# Side chains at a minibinder interface with glutaredoxin

The target is glutaredoxin: MSQVVVYSSDWCPYCMRAKALLEKKGVAFEEIKVDGKPQVRAEMAQKAGRTSVPQIWIGTRHIGGCDDLFALERAGKLDALLSA

The starting minibinder: SEKERKKLIRKIFKKILKFVKKQGFSKRAAKPVRQYMDLIEAAPSPEETADTMILLMKFIKKVLN

Modelled complex:
Amino acid sequence: MSQVVVYSSDWCPYCMRAKALLEKKGVAFEEIKVDGKPQVRAEMAQKAGRTSVPQIWIGTRHIGGCDDLFALERAGKLDALLSA
Amino acid sequence: SEKERKKLIRKIFKKILKFVKKQGFSKRAAKPVRQYMDLIEAAPSPEETADTMILLMKFIKKVLN
Repeated sequence: MSQVVVYSSDWCPYCMRAKALLEKKGVAFEEIKVDGKPQVRAEMAQKAGRTSVPQIWIGTRHIGGCDDLFALERAGKLDALLSA
Repeated sequence: SEKERKKLIRKIFKKILKFVKKQGFSKRAAKPVRQYMDLIEAAPSPEETADTMILLMKFIKKVLN
């Protein structure tokens, strides 16, 4: 069972969409809010190589943002990653 | 058709934006509404379209209350 981590912010449609997909699959995930926390956002950017939210990890694998998550889902690859 | 579906979606969005502006919606909320609209227009399936429309409606309810 891989841990799922989502960096997010409030009033972020892409974040809501990514979280909604994970919730629909019944997947527990840790949400790390970046609002008002510049150190947390900097840590995300260092780890992800990107400054935008959302950013998603499954275990140690950096998935990317909302578009990357949905691309895996549409390709039928997301379930295997979540259960690995 | 796909062109007709996208045209209808854009008409609905214009009505939603007008309604939201009449309710005194802040300028700060306009960007998330636009981003939801972009997601709905780009959705490759009716299921993703419907799911994202639900998220948009929940967002509008939240910011109007």

Every structure and binding outcome below comes from computation, and none has been measured.

## The binder's helix 2

Q: What does replacing the binder's Leu39 with Ile do?

A: The predicted effect is positive, and this variant becomes the incumbent, the design against which new trials are compared. Both side chains rest against the target's Pro13, Tyr14 and Arg17. Since the partners are unchanged, the gain may come from shape: isoleucine branches closer to the backbone and could fit this patch more snugly.

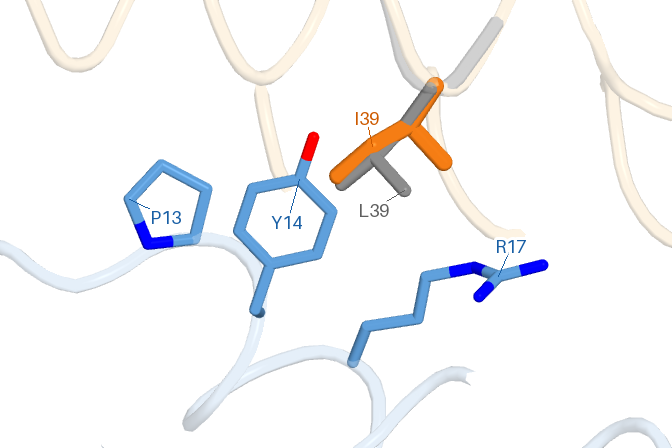
Leu39 to Ile beside target Pro13, Tyr14 and Arg17, with the old side chain gray, the new one orange and target residues blue. Only one of the repeated predictions is pictured each time, with dashes for its possible hydrogen bonds; the text follows the consensus of the predictions, so the two can differ.

Q: How does the binder fare with Arg28 to Lys?

A: Predicted binding is about the same, so Arg28 stays. Either residue lies against the target's Trp11. Both offer a long chain with a positive tip, which apparently suits the indole ring equally well.

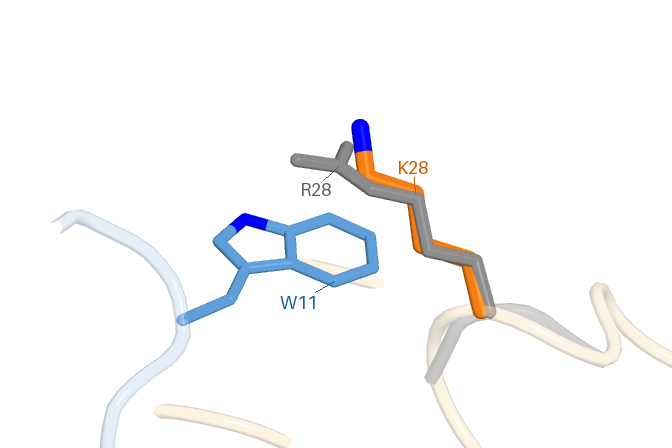
Arg28 to Lys beside target Trp11.

Q: What follows from Ala30 to Ile in the same helix?

A: This replacement is predicted to improve binding greatly and is carried forward. Neither residue keeps a steady contact with the target, and the binder's Gln35 loses its contact with target Tyr14, so the contacts do not explain the gain. A larger hydrophobic side chain might steady the binder's own fold.

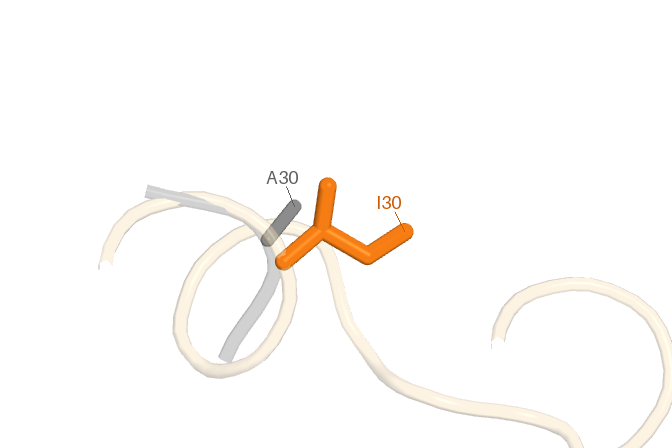
Ala30 to Ile, with no target residue near enough to draw.

Q: With Ile30 in place, what if the binder reverts Ile39 to Leu?

A: The predicted effect is negative, and the incumbent keeps Ile39. Leucine meets the same target residues, Pro13, Tyr14 and Arg17, while binder Gln35 regains its contact with Tyr14. Isoleucine is thus preferred with or without Ile30, and an added contact need not mean a better design.

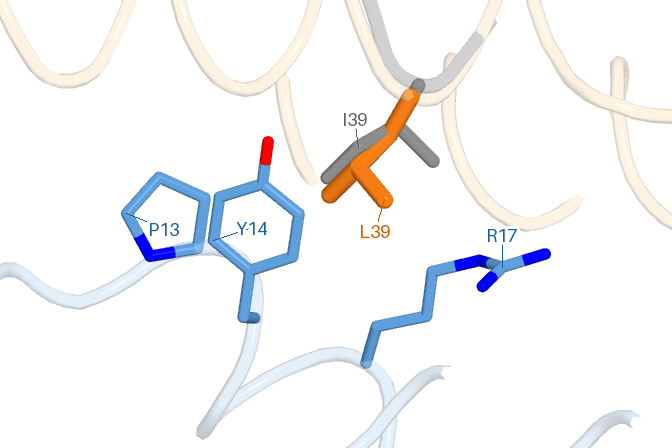
Ile39 to Leu beside target Pro13, Tyr14 and Arg17.

## Helix 3 and the middle of helix 2

Q: What happens with Asp51 to Gln in the binder's helix 3?

A: It is predicted to impair binding severely, so Asp51 remains. Aspartate forms a salt bridge with the target's Lys24, whereas glutamine finds no lasting partner on the target. The likely cause is the loss of negative charge, which a neutral amide cannot supply.

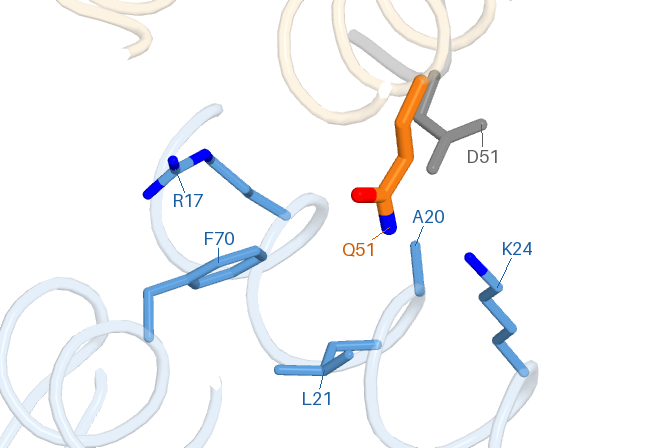
Asp51 to Gln with target Arg17, Ala20, Leu21, Lys24 and Phe70.

Q: One turn along that helix, how does Leu55 to Ile fare?

A: The predicted effect is strongly negative, and the incumbent stands. Leu55 sits against the target's Arg17 and Ala20; with isoleucine, the binder cannot be placed reliably. This site may need leucine's shape, with the branch farther from the backbone. The same exchange that helps at position 39 is costly here.

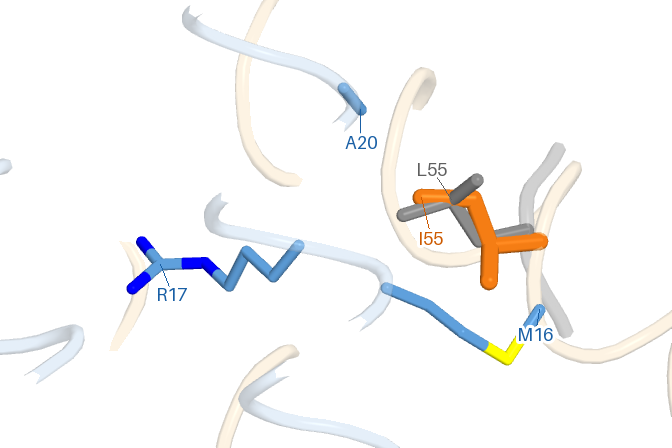
Leu55 to Ile beside target Met16, Arg17 and Ala20.

Q: In the binder's helix 2, what comes of pairing Gln35 to Tyr with Tyr36 to Ser?

A: Together they are predicted to impair binding greatly, and neither is kept. Both original residues touch the target's Pro13, while the variant has no dependable bound arrangement. The pair adds bulk at one position and removes a ring at the next, but this trial cannot separate those effects.

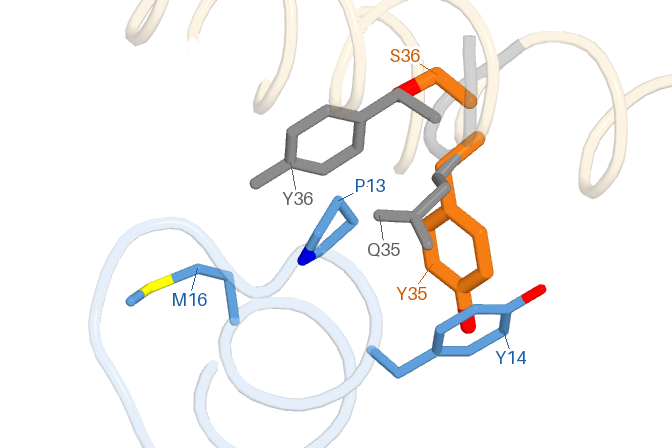
Gln35 to Tyr and Tyr36 to Ser, laid onto the incumbent's pose near target Pro13, Tyr14 and Met16.

Q: And what of the binder's Gln35 to Tyr alone?

A: The predicted effect is again strongly negative, so Gln35 stays. Glutamine lies against target Pro13, and with tyrosine the binder's position becomes uncertain, perhaps because a rigid ring does not fit there. This replacement is enough for a large loss, which leaves the effect of Ser36 unknown.

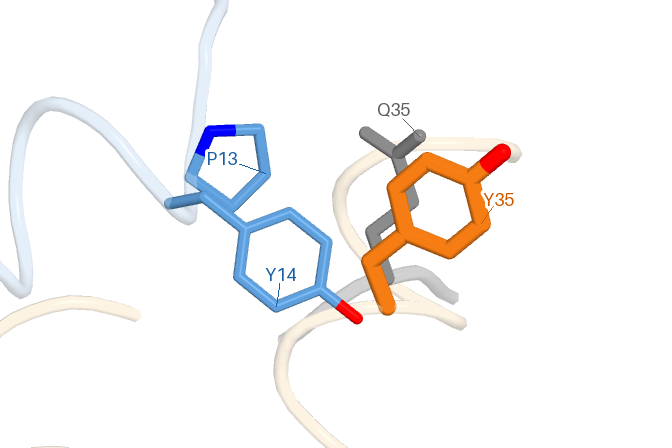
Gln35 to Tyr beside target Pro13 and Tyr14.

Q: Back in the binder's helix 3, what do Leu55 to Tyr and Val63 to Tyr do together?

A: They are predicted to impair binding sharply, and the incumbent is unchanged. Leu55 contacts target Arg17 and Ala20, and Val63 only grazes target Trp11. No convincing complex emerges with the tyrosines. Crowding near the small Ala20 is plausible, although either replacement could be responsible.

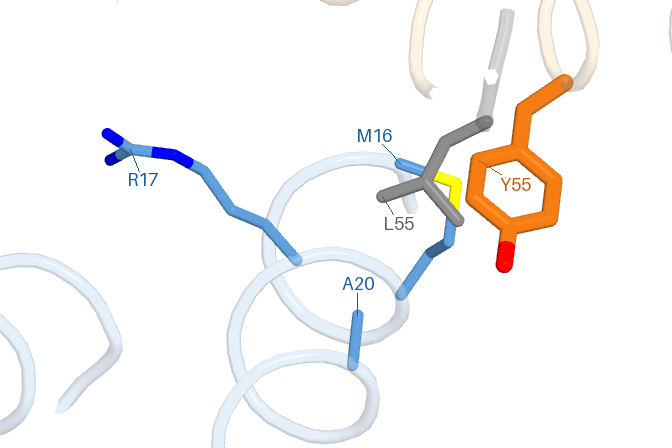
Leu55 to Tyr beside target Met16, Arg17 and Ala20.

Q: How does the binder respond to Asp51 to Glu?

A: The predicted effect is neutral, and Asp51 is retained. Glutamate preserves the salt bridge with the target's Lys24 despite its extra carbon. Set beside glutamine, which is similar in size but uncharged, it suggests that charge matters more than length here.

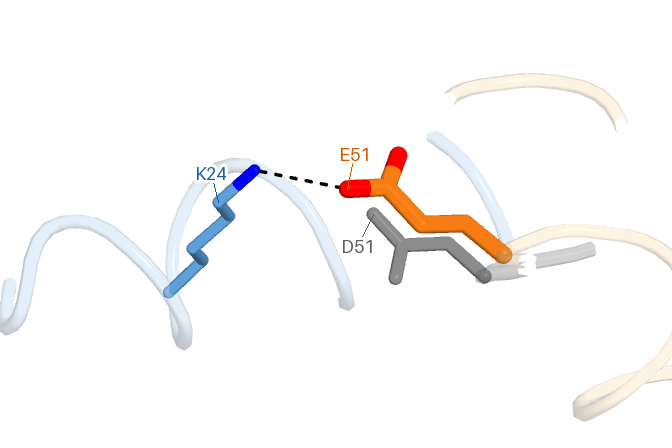
Asp51 to Glu beside target Lys24.

Q: What about Asp51 to Pro at the same binder position?

A: A large negative effect is predicted, so the incumbent holds. Where aspartate pairs with target Lys24, the proline variant yields no trustworthy placement. Proline lacks both the charge and the backbone hydrogen that helps hold a helix together, and either loss could contribute.

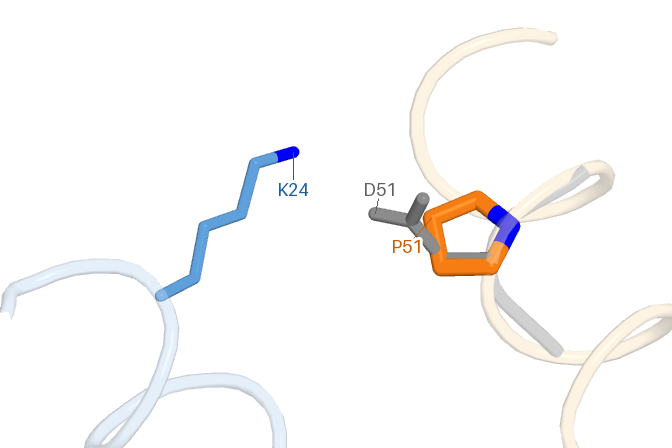
Asp51 to Pro, laid onto the incumbent's pose near target Lys24.

## Across the helices and the loop

Q: In the binder's helix 1, what results from Leu8 to Lys with Phe13 to Leu?

A: The pair is predicted to improve binding, and both replacements join the incumbent. Neither position has a persistent target contact before or after, so the interface offers no explanation. An effect on the binder's own surface or packing is possible, but neither replacement can be credited alone.

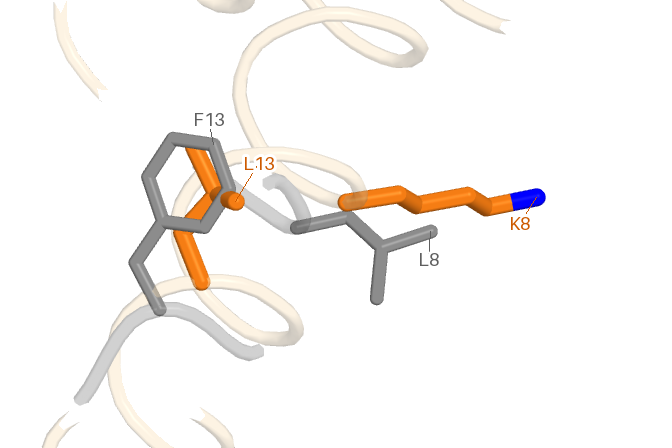
Leu8 to Lys and Phe13 to Leu, with no target residue near enough to draw.

Q: What if the binder's helix 2 takes both Pro32 to Ala and Ile39 to Leu?

A: The predicted effect is strongly negative, and both are set aside. Pro32 nestles against target Trp11 and Pro13, whereas alanine merely brushes Pro13. Leu39 keeps isoleucine's partners. Elsewhere, binder Val63 loses target Trp11 and binder Gln35 gains target Tyr14. Leucine alone carried a smaller penalty earlier, which hints that the proline ring matters too, though Ala32 is never tested separately.

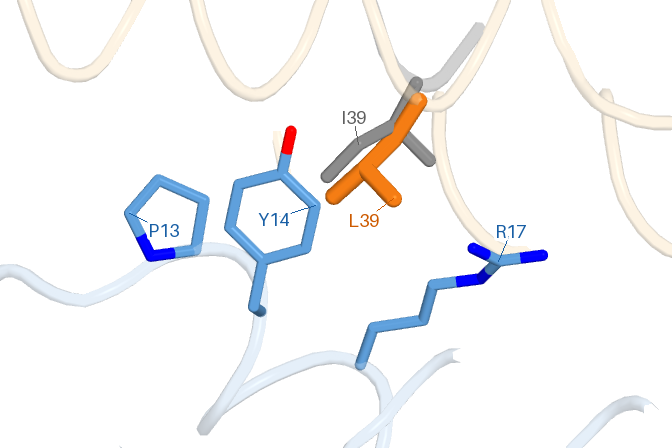
Ile39 to Leu beside target Pro13, Tyr14 and Arg17.

Q: How do Pro44 to Ile in the binder's loop and Glu47 to Phe in its helix 3 fare together?

A: This trial is predicted to impair binding heavily, leaving the incumbent in place. Pro44 leans on the target's Arg74, and Glu47 forms a salt bridge with the target's Lys24. The variant has no reliable docked position. A reshaped loop or a bulky ring beside the lysine could be the cause.

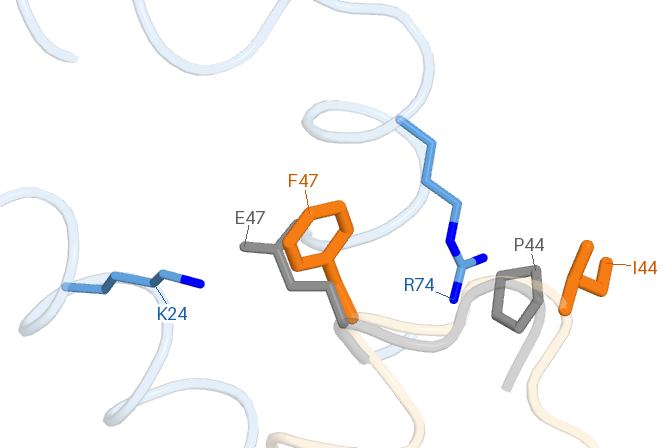
Pro44 to Ile and Glu47 to Phe, laid onto the incumbent's pose near target Lys24 and Arg74.

Q: What does Ile39 to Trp do to the binder?

A: Its predicted effect is strongly negative, so Ile39 stays. Tryptophan still meets target Pro13, Tyr14 and Arg17. Binder Gln35 gains packing and a hydrogen bond with target Tyr14, and binder Asp51 now presses against target Lys24. However, the binder's Arg28, Ala29 and Pro32 all lose the target's Trp11. The large ring probably levers that part of helix 2 away, at a cost the new contacts do not repay.

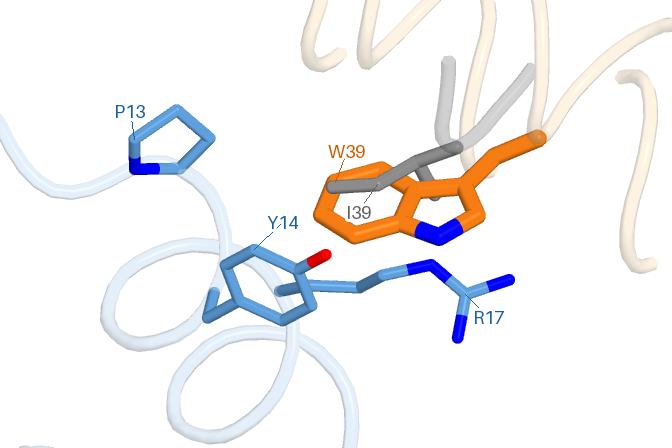
Ile39 to Trp beside target Pro13, Tyr14 and Arg17.

## The start of helix 3

Q: What is the result of Glu48 to Asp in the binder?

A: It is predicted to impair binding, and Glu48 is kept. Glutamate forms salt bridges with the target's Arg17 and Arg74 and lies against its Phe70. Aspartate retains only the bridge to Arg17, and binder Pro44 also loses Arg74. As the charge is unchanged, shorter reach is the likely explanation.

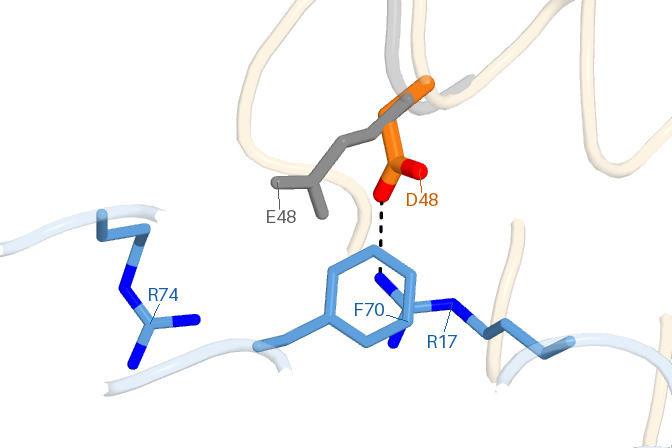
Glu48 to Asp beside target Arg17, Phe70 and Arg74.

Q: Next door on the binder, what does Glu47 to Gln do?

A: Predicted binding is essentially unchanged, and the incumbent keeps Glu47. The salt bridge with target Lys24 gives way to a glancing contact. Asp51 reaches the same lysine and fares far worse as glutamine, so it appears to be the more important binder partner.

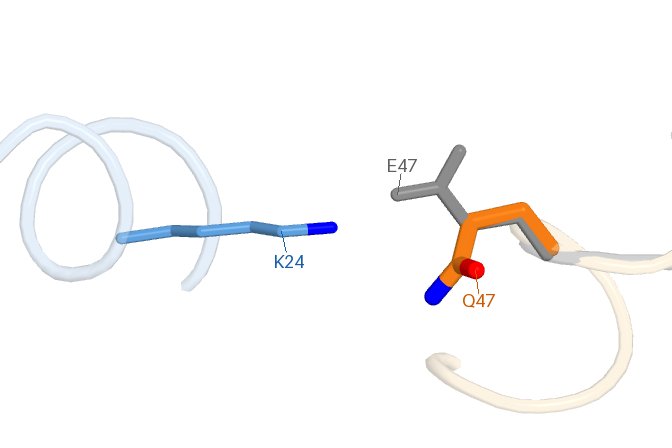
Glu47 to Gln beside target Lys24.

## The whole interface

The best design of the series carries Leu8 to Lys, Phe13 to Leu, Ala30 to Ile and Leu39 to Ile. It is predicted to bind far better than the start, and its interface is modelled with confidence.

Its sequence: SEKERKKKIRKILKKILKFVKKQGFSKRAIKPVRQYMDIIEAAPSPEETADTMILLMKFIKKVLN

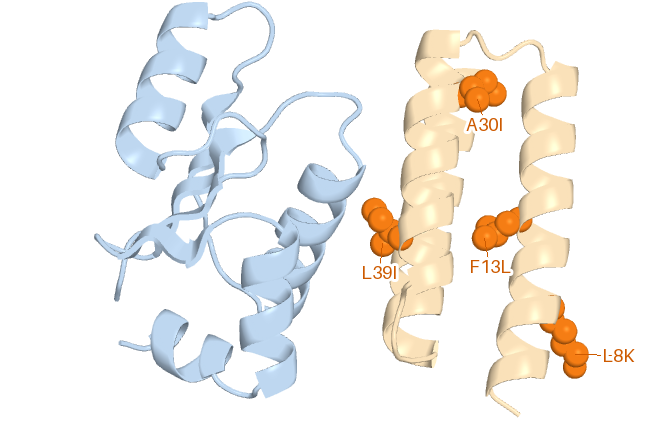
The final complex, with the target pale blue, the binder pale orange and side chains that differ from the start as orange spheres.

The predictions favor a binder that covers the target's Trp11 and Pro13. Binder Arg28, Ala29, Pro32, Phe59 and Val63 gather around the tryptophan, with lysine acceptable at 28, while Pro32, Gln35 and Tyr36 meet the proline. Nearby, they favor medium-sized aliphatic side chains of particular shapes: isoleucine at 39 against target Pro13, Tyr14 and Arg17, and leucine at 55 against target Met16, Arg17 and Ala20.

Facing the target's basic residues, they favor glutamate at binder position 48, long enough to span Arg17 and Arg74, and either acid at 51 for Lys24. The charge at 47 appears dispensable. Away from the interface, they favor Ile30 and the pairing of Lys8 with Leu13 in the binder.

The binder replacements they disfavor are tyrosine at 35, leucine or tryptophan at 39, aspartate at 48, glutamine or proline at 51, and isoleucine at 55. Ala32, Ser36, Ile44, Phe47, Tyr55 and Tyr63 also call for caution, although each fares poorly only as part of a pair and is untested alone.